Mutating an antibody Fv against a Brevundimonas PemK/MazF family toxin

The target is a type II toxin-antitoxin system PemK/MazF family toxin from Brevundimonas.

Target sequence: MNRGDIITVAVSGDHGKPRPAVVVQADIVQTGTILVCLMTSDTEKTAPYRLLLQPTPSNGLRKPSLVQADKIYPIALARCGEVIGCLDQTERAMLDLHLLFVLGLGVE

Starting Fv, heavy chain (HC) and light chain (LC), each numbered sequentially: VH: EVQLVESGGNLVQPGGSLRLSCEVSGFTVSEFSMSWVRQAPGQGLEWLSIIFVLGNEFYAESVKDRFTISRPDSKNTLYLQMNSLRAEDTGTYFCARSWRTYLSFSDVWGQGTTVTVSS VL: DIQMTQSPSSLSASVGDRVTITCQASQDIRNRLNWYQQKPGKAPKLLIYGANKLQTGVSSKFSGSGSGTHFTLTISSLQPEDIATYYCQQSYPARRSFGGGTKVEIK

Co-folded model of the target and the binder:
Amino acid sequence: MNRGDIITVAVSGDHGKPRPAVVVQADIVQTGTILVCLMTSDTEKTAPYRLLLQPTPSNGLRKPSLVQADKIYPIALARCGEVIGCLDQTERAMLDLHLLFVLGLGVE
Amino acid sequence: EVQLVESGGNLVQPGGSLRLSCEVSGFTVSEFSMSWVRQAPGQGLEWLSIIFVLGNEFYAESVKDRFTISRPDSKNTLYLQMNSLRAEDTGTYFCARSWRTYLSFSDVWGQGTTVTVSS
Amino acid sequence: DIQMTQSPSSLSASVGDRVTITCQASQDIRNRLNWYQQKPGKAPKLLIYGANKLQTGVSSKFSGSGSGTHFTLTISSLQPEDIATYYCQQSYPARRSFGGGTKVEIK
Repeated sequence: MNRGDIITVAVSGDHGKPRPAVVVQADIVQTGTILVCLMTSDTEKTAPYRLLLQPTPSNGLRKPSLVQADKIYPIALARCGEVIGCLDQTERAMLDLHLLFVLGLGVE
Repeated sequence: EVQLVESGGNLVQPGGSLRLSCEVSGFTVSEFSMSWVRQAPGQGLEWLSIIFVLGNEFYAESVKDRFTISRPDSKNTLYLQMNSLRAEDTGTYFCARSWRTYLSFSDVWGQGTTVTVSS
Repeated sequence: DIQMTQSPSSLSASVGDRVTITCQASQDIRNRLNWYQQKPGKAPKLLIYGANKLQTGVSSKFSGSGSGTHFTLTISSLQPEDIATYYCQQSYPARRSFGGGTKVEIK
């Protein structure tokens, strides 16, 4: 898995419904878990820390979705599903700005 | 027991249409990613399409806009709708289940159904 | 799309020989490479996933190695039941592709 990949994750136990998430962990960091931002298709929940993505062939989304930069989770590799798409360069740059905002990093 | 059985292969003319079925037993088709792979006579394997657990679909360029993968909830069956068929679509068509880890590999295969496209 | 170049296209070896098959990807696929065995008239069978992980129920005479763009399948001691065509397949990110296959025969 690489940073910017869109994967499925099992958030709640073995019987939990899989959910889409974006990998936000640097590729070189290998700790046995992977940091992800959860996604939702409930696009009514907009916020300055949530990135709206439109479906593209490369990101593989079926409908408009929010990347929730405020919902960063460490997921065990065994609970990570398949890579279903990737963010393009513009989408990654936008997500980076949202993460910087949420984490209080960058120009103060 | 996990099993995949393809059907619907037939002789069809160029420009025609055909729908392949893959009946699934031993698991629920929507809980795994499912793929179609074909093999022309005497040739190698060619990946055609995948439908992921969340319903995202991807296609090989050779079949994009002509083939549609689907798995309606009511039938525990994977389908491949093939339109505008060409001679080069002749071959054996396999369905496969992908294990749902990030390493994504096809752990169970059907035995295949044969499609022949000729005048 | 990622092209997978597999070599050799065919080989012939004696019973007991160590056999090595290689696969090269046109771009970095990390460890997202699988190896399949196909006997004539049969469906493919998974041998190795994630470049080097042995599938349950598969003989330990099969092993995989490599990462990035170069990958190898090794059969430590070739037997008559290993006569088959072997395929590598990449699974990253969402679109797949197979190598051209390697037909393995006994002399």

All structures and binding effects here are predicted by computer, not measured in a laboratory.

Q: Is binding predicted to rise after LC p.Pro93Arg?

A: No, it stays about flat. LC Pro93, in CDR-L3, only grazes target Val83 and Cys86, whereas arginine forms a salt bridge with target Asp5. However, LC Tyr92 loses its hold on that same aspartate, and LC Ala94 leaves target Ile84. Gain and loss seem to cancel, and the starting design remains the running best.

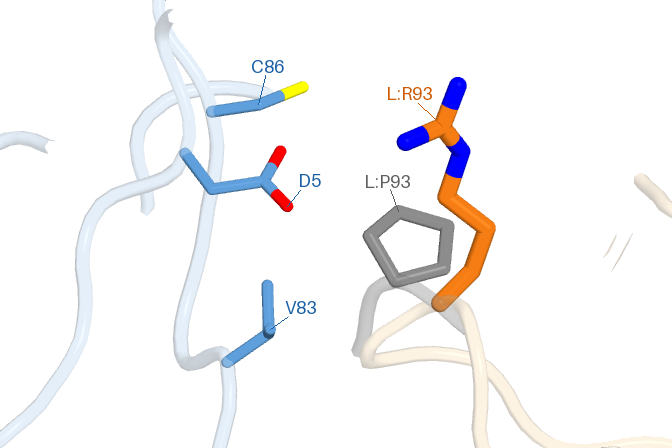
LC p.Pro93Arg, with the old side chain in gray, the new one in orange, and target Asp5, Val83 and Cys86 in blue. In every panel, a dashed line is a polar contact in that particular model; the text goes by what most predictions agree on, which may be fewer bonds.

Q: How does predicted binding shift, if at all, with LC p.Tyr92His?

A: It shifts sharply downward. LC Tyr92 hydrogen-bonds to target Asn2 and Asp5 and rests against Asp5 and Val83. The mutant cannot be placed reliably on the target, so its contacts are unknown. The shorter histidine probably cannot span those partners, and tyrosine stays.

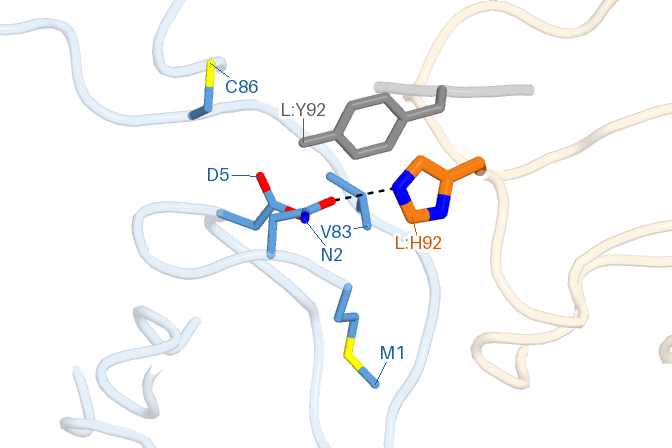
LC p.Tyr92His beside target Met1, Asn2, Asp5, Val83 and Cys86.

Q: How does HC p.Arg100Ile alter modelled recognition of the target?

A: Recognition worsens greatly, so arginine is kept. HC Arg100, in CDR-H3, merely brushes target Cys80, Gly81 and Glu82, yet isoleucine leaves no dependable model of the complex. Such faint contacts do not explain the loss. Arginine may offer a helpful charge near Glu82 or support the loop's shape.

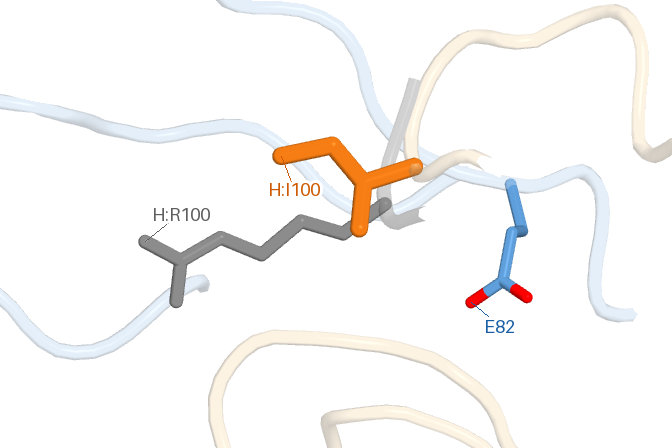
HC p.Arg100Ile near target Glu82.

Q: Would the HC p.Trp99Asp mutant be expected to bind better or worse than the running best?

A: Neither; about the same. At this CDR-H3 position, both the bulky ring and the small acid make only marginal contact with target Glu82. The side chain appears to matter little to the interface, and the mutation is not carried forward.

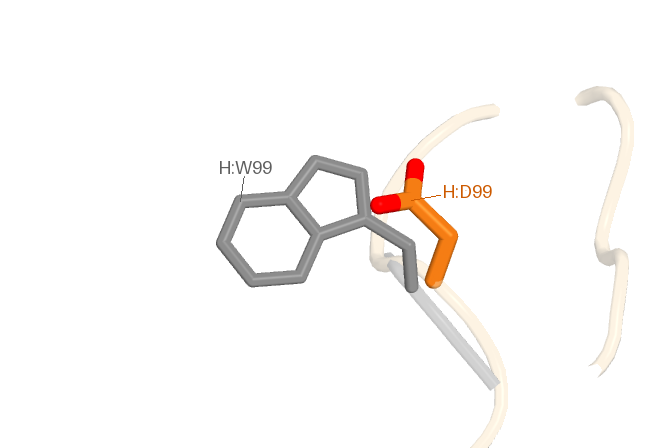
HC p.Trp99Asp, with no target residue close enough to draw.

Q: Which is predicted to bind more tightly, the LC p.Arg96Glu mutant or the running best?

A: The running best, by a wide margin. LC Arg96, in CDR-L3, forms a salt bridge with target Glu82. With glutamate, the binder's placement becomes uncertain. Reversing the charge likely turns attraction into repulsion, so arginine stays.

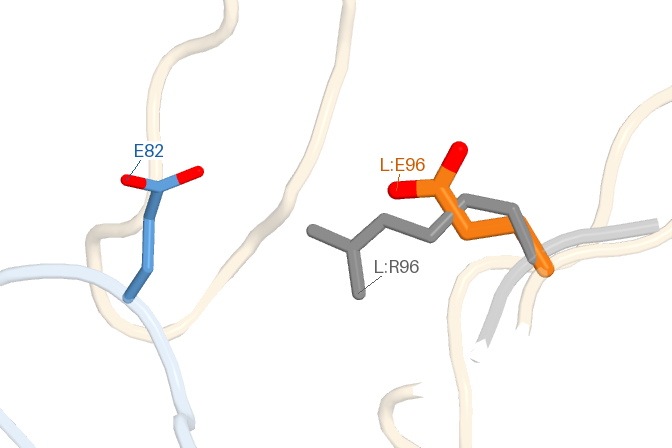
LC p.Arg96Glu laid onto the earlier design's pose, with target Glu82.

Q: Does computed binding rise after LC p.Arg32Tyr?

A: Yes, it rises. LC Arg32, in CDR-L1, simply lies against target Met1. Tyrosine hydrogen-bonds to the Met1 backbone, and nearby LC Arg30 gains a bond to that backbone too. A rigid ring with a polar tip may suit the target's N-terminus better than a flexible cation does. This mutant becomes the running best.

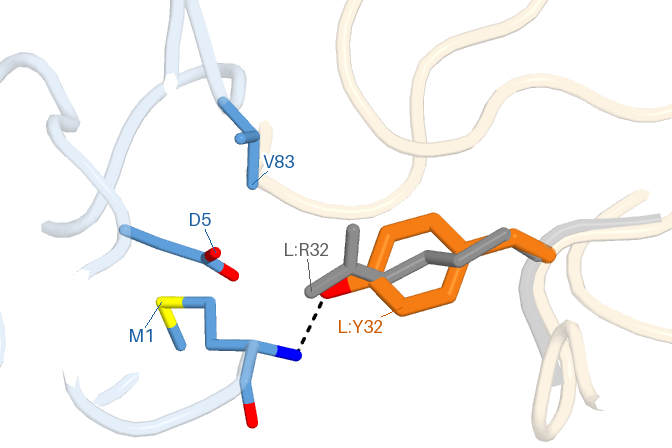
LC p.Arg32Tyr with target Met1, Asp5 and Val83.

Q: Which way, if any, does HC p.Phe52Val shift predicted binding?

A: It shifts downward. The ring of HC Phe52, in CDR-H2, presses on target Glu82 and Ile84, which valine hardly reaches. HC Leu54 picks up target Arg19, but hydrogen bonds from LC Arg30 to target Met1 and from LC Tyr92 to target Asn2 disappear. The ring's bulk seems to help seat the whole Fv, and it is retained.

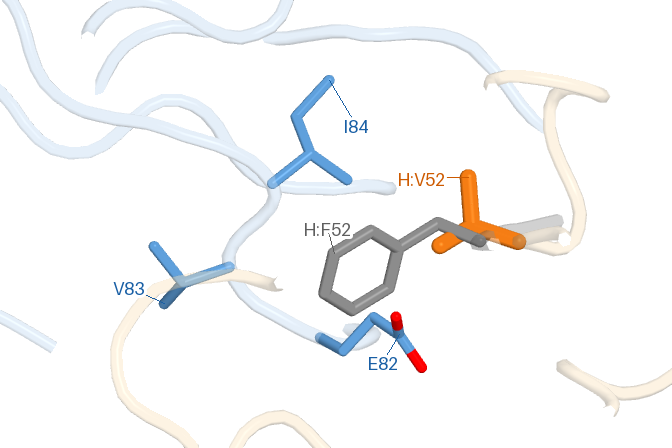
HC p.Phe52Val facing target Glu82, Val83 and Ile84.

Q: What does LC p.Tyr92Gln do to modelled recognition?

A: Recognition becomes much worse. Glutamine makes no lasting contact with the target, giving up tyrosine's hydrogen bonds to Asn2 and Asp5 and its packing on Asp5 and Val83. Taken with histidine, this suggests that polarity alone is insufficient without tyrosine's reach and broad ring. LC Tyr92 stays.

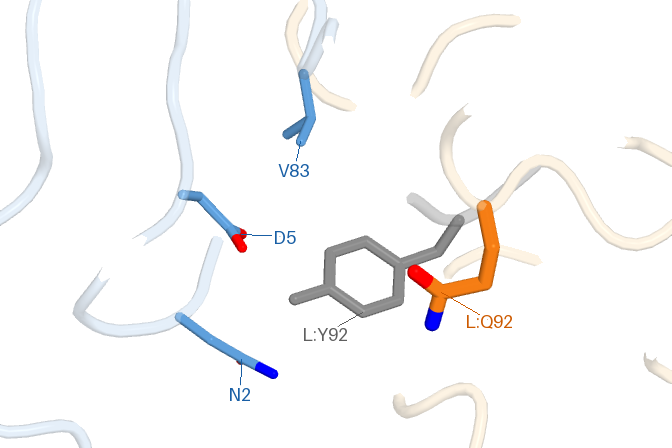
LC p.Tyr92Gln with target Asn2, Asp5 and Val83.

Q: Should the HC p.Val53Ile mutant bind better or worse than the running best, by prediction?

A: Neither; the two are about level. HC Val53, in CDR-H2, sits against target Pro18, and the longer isoleucine also reaches target Thr8. There is apparently room for another carbon but little reward for it, so valine remains.

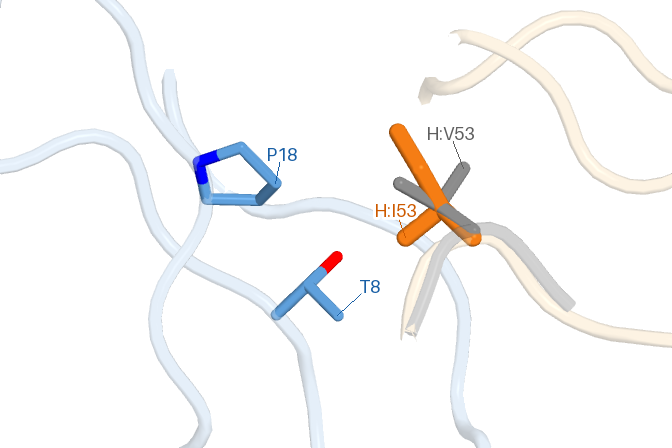
HC p.Val53Ile against target Thr8 and Pro18.

Q: Between the HC p.Ser33Asn mutant and the running best, which has the tighter predicted binding?

A: The running best, by far. HC Ser33, in CDR-H1, hydrogen-bonds to target Glu82. Asparagine can also donate hydrogen bonds, but no trustworthy arrangement emerges for this mutant. The larger amide may crowd a glutamate already surrounded by binder residues. Serine is kept.

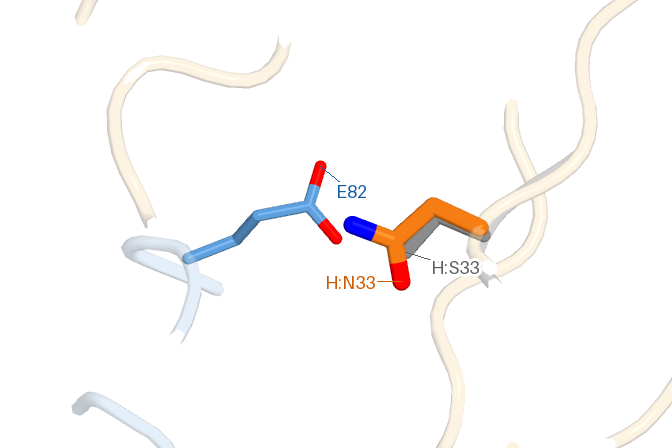
HC p.Ser33Asn laid onto the earlier design's pose, with target Glu82.

Q: Is binding expected to rise after HC p.Gly55Ser?

A: Yes, it rises. In the running best, HC Gly55 of CDR-H2 scarcely meets target Arg62. Serine packs against it and hydrogen-bonds to it through the backbone, while HC Leu54 loses such a bond. HC Asn56 also gains packing on target Ile84 and a bond to its backbone. The loop seems to settle more snugly, and this mutant is the new running best.

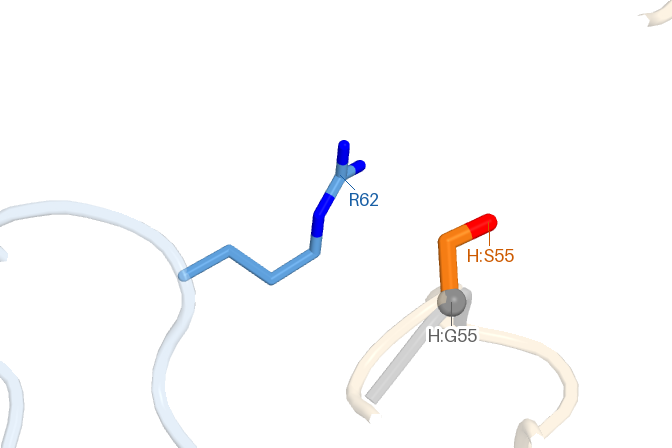
HC p.Gly55Ser next to target Arg62.

Q: Does HC p.Asn56Gln shift computed binding, and in which direction?

A: It shifts downward. HC Asn56, in CDR-H2, hydrogen-bonds to the backbones of target Gly60 and Ile84. Glutamine keeps the packing on target Arg62 and Ile84 but loses both bonds, and a new contact between LC Arg30 and target Asn2 does not compensate. The extra methylene probably moves the amide out of register, so asparagine stays.

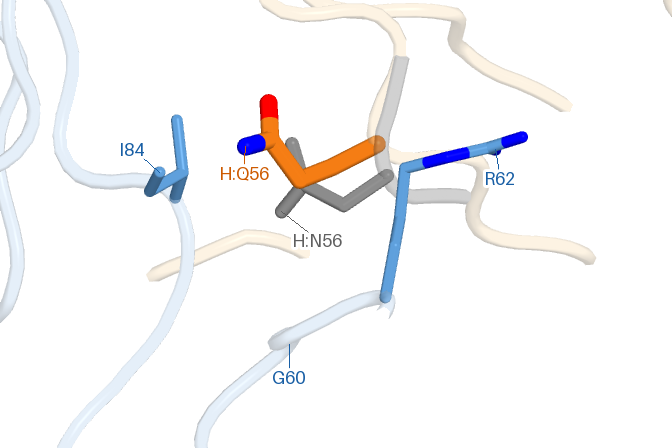
HC p.Asn56Gln among target Gly60, Arg62 and Ile84.

Q: How is recognition predicted to change with HC p.Asn56His?

A: It worsens severely. Histidine touches target Gly60, Leu61, Arg62 and Ile84 but makes neither of asparagine's backbone hydrogen bonds. HC Leu54 gains target Arg19 and LC Ala94 gains target Ile84, while HC Val53 loses a contact it now has with target Thr8. As with glutamine, packing seems a poor substitute for well-placed bonds. Asparagine is again retained.

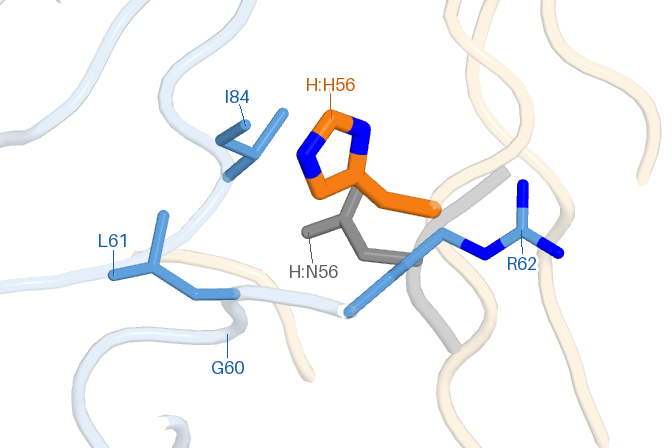
HC p.Asn56His among target Gly60, Leu61, Arg62 and Ile84.

Q: Is the HC p.Ser104Lys mutant modelled as binding better or worse than the running best?

A: Far worse, so serine stays. HC Ser104, in CDR-H3, nestles against target Glu82 and hydrogen-bonds to it. Lysine might pair with an acid, yet here it finds no consistent partner. The light chain gains contacts with target Asn2, Val83 and Gly85, while CDR-H2 loses some with target Thr8 and Ile84. The long side chain probably does not fit and displaces the binder.

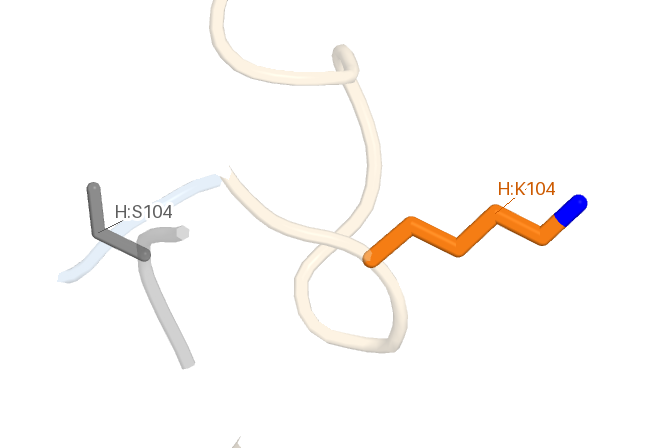
HC p.Ser104Lys, with the old binder laid onto the new pose and no target residue close enough to draw.

Q: Which is expected to hold the target more tightly, the LC p.Tyr32Arg mutant or the running best?

A: The running best does. Restoring the original arginine leaves packing on target Met1 but removes the bonds from LC Tyr32 and LC Arg30 to its backbone. LC Tyr92 gains only packing on target Asn2. This reversal supports the value of LC Tyr32 with HC Ser55 present, and both are kept.

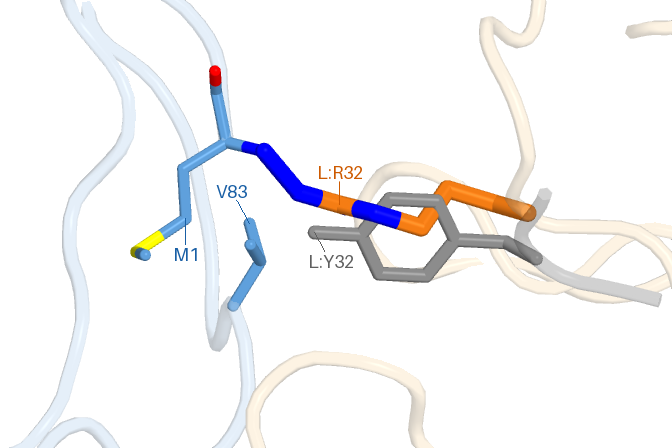
LC p.Tyr32Arg with target Met1 and Val83.

Q: Does predicted binding rise after HC p.Phe58Tyr?

A: Yes, it rises. HC Phe58, in CDR-H2, lies against target Gly60 and Ile84. Tyrosine keeps the packing on Ile84 and hydrogen-bonds to the backbones of both residues. The added hydroxyl likely satisfies polar groups that phenylalanine could only cover. This mutant becomes the running best.

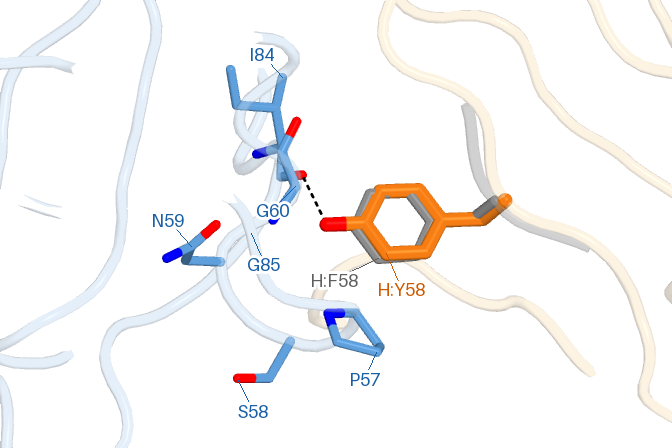
HC p.Phe58Tyr with target Pro57, Ser58, Asn59, Gly60, Ile84 and Gly85.

The best design overall carries LC p.Arg32Tyr, HC p.Gly55Ser and HC p.Phe58Tyr. It is predicted to bind far better than the starting design, with moderate confidence in the modelled interface.

Final sequence: VH: EVQLVESGGNLVQPGGSLRLSCEVSGFTVSEFSMSWVRQAPGQGLEWLSIIFVLSNEYYAESVKDRFTISRPDSKNTLYLQMNSLRAEDTGTYFCARSWRTYLSFSDVWGQGTTVTVSS VL: DIQMTQSPSSLSASVGDRVTITCQASQDIRNYLNWYQQKPGKAPKLLIYGANKLQTGVSSKFSGSGSGTHFTLTISSLQPEDIATYYCQQSYPARRSFGGGTKVEIK

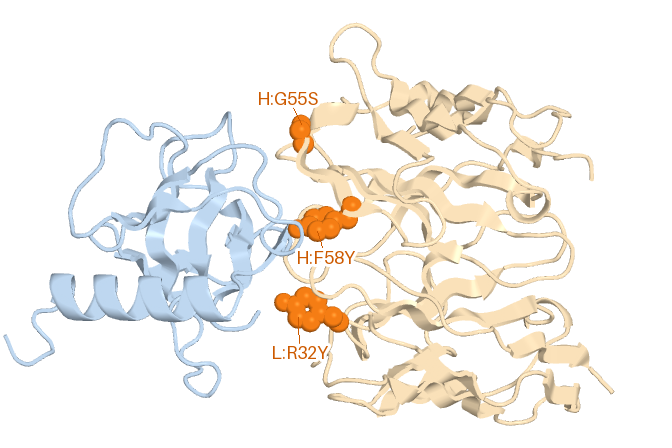
The final complex, with the target in pale blue, the binder in pale orange and the side chains that differ from the start as orange spheres.

Q: What does this target want from a binder?

A: Around target Glu82, the predictions favor small hydroxyl side chains at HC 33 and HC 104, a positive charge at LC 96 and an aromatic ring at HC 52, which also covers target Ile84. They favor keeping HC Arg100 too, for less clear reasons.

Along target Gly60, Arg62 and Ile84, they favor serine at HC 55, with asparagine at HC 56 and tyrosine at HC 58 bonding to the backbone. At the target's N-terminus, they favor tyrosines at LC 32 for Met1 and LC 92 for Asn2 and Asp5. HC Leu54 against target Thr8, Pro18 and Pro20, HC Tyr102 against target Met1, Leu77 and Cys80, and LC Arg30 against target Asn2 also contribute contacts, though none is tested by mutation.

The predictions argue against enlarging the serines at target Glu82, reversing its salt-bridge partner's charge, shrinking HC Phe52 or LC Tyr92, and trading backbone hydrogen bonds for mere packing. The changes tried at HC 53, HC 99 and LC 93 make little predicted difference.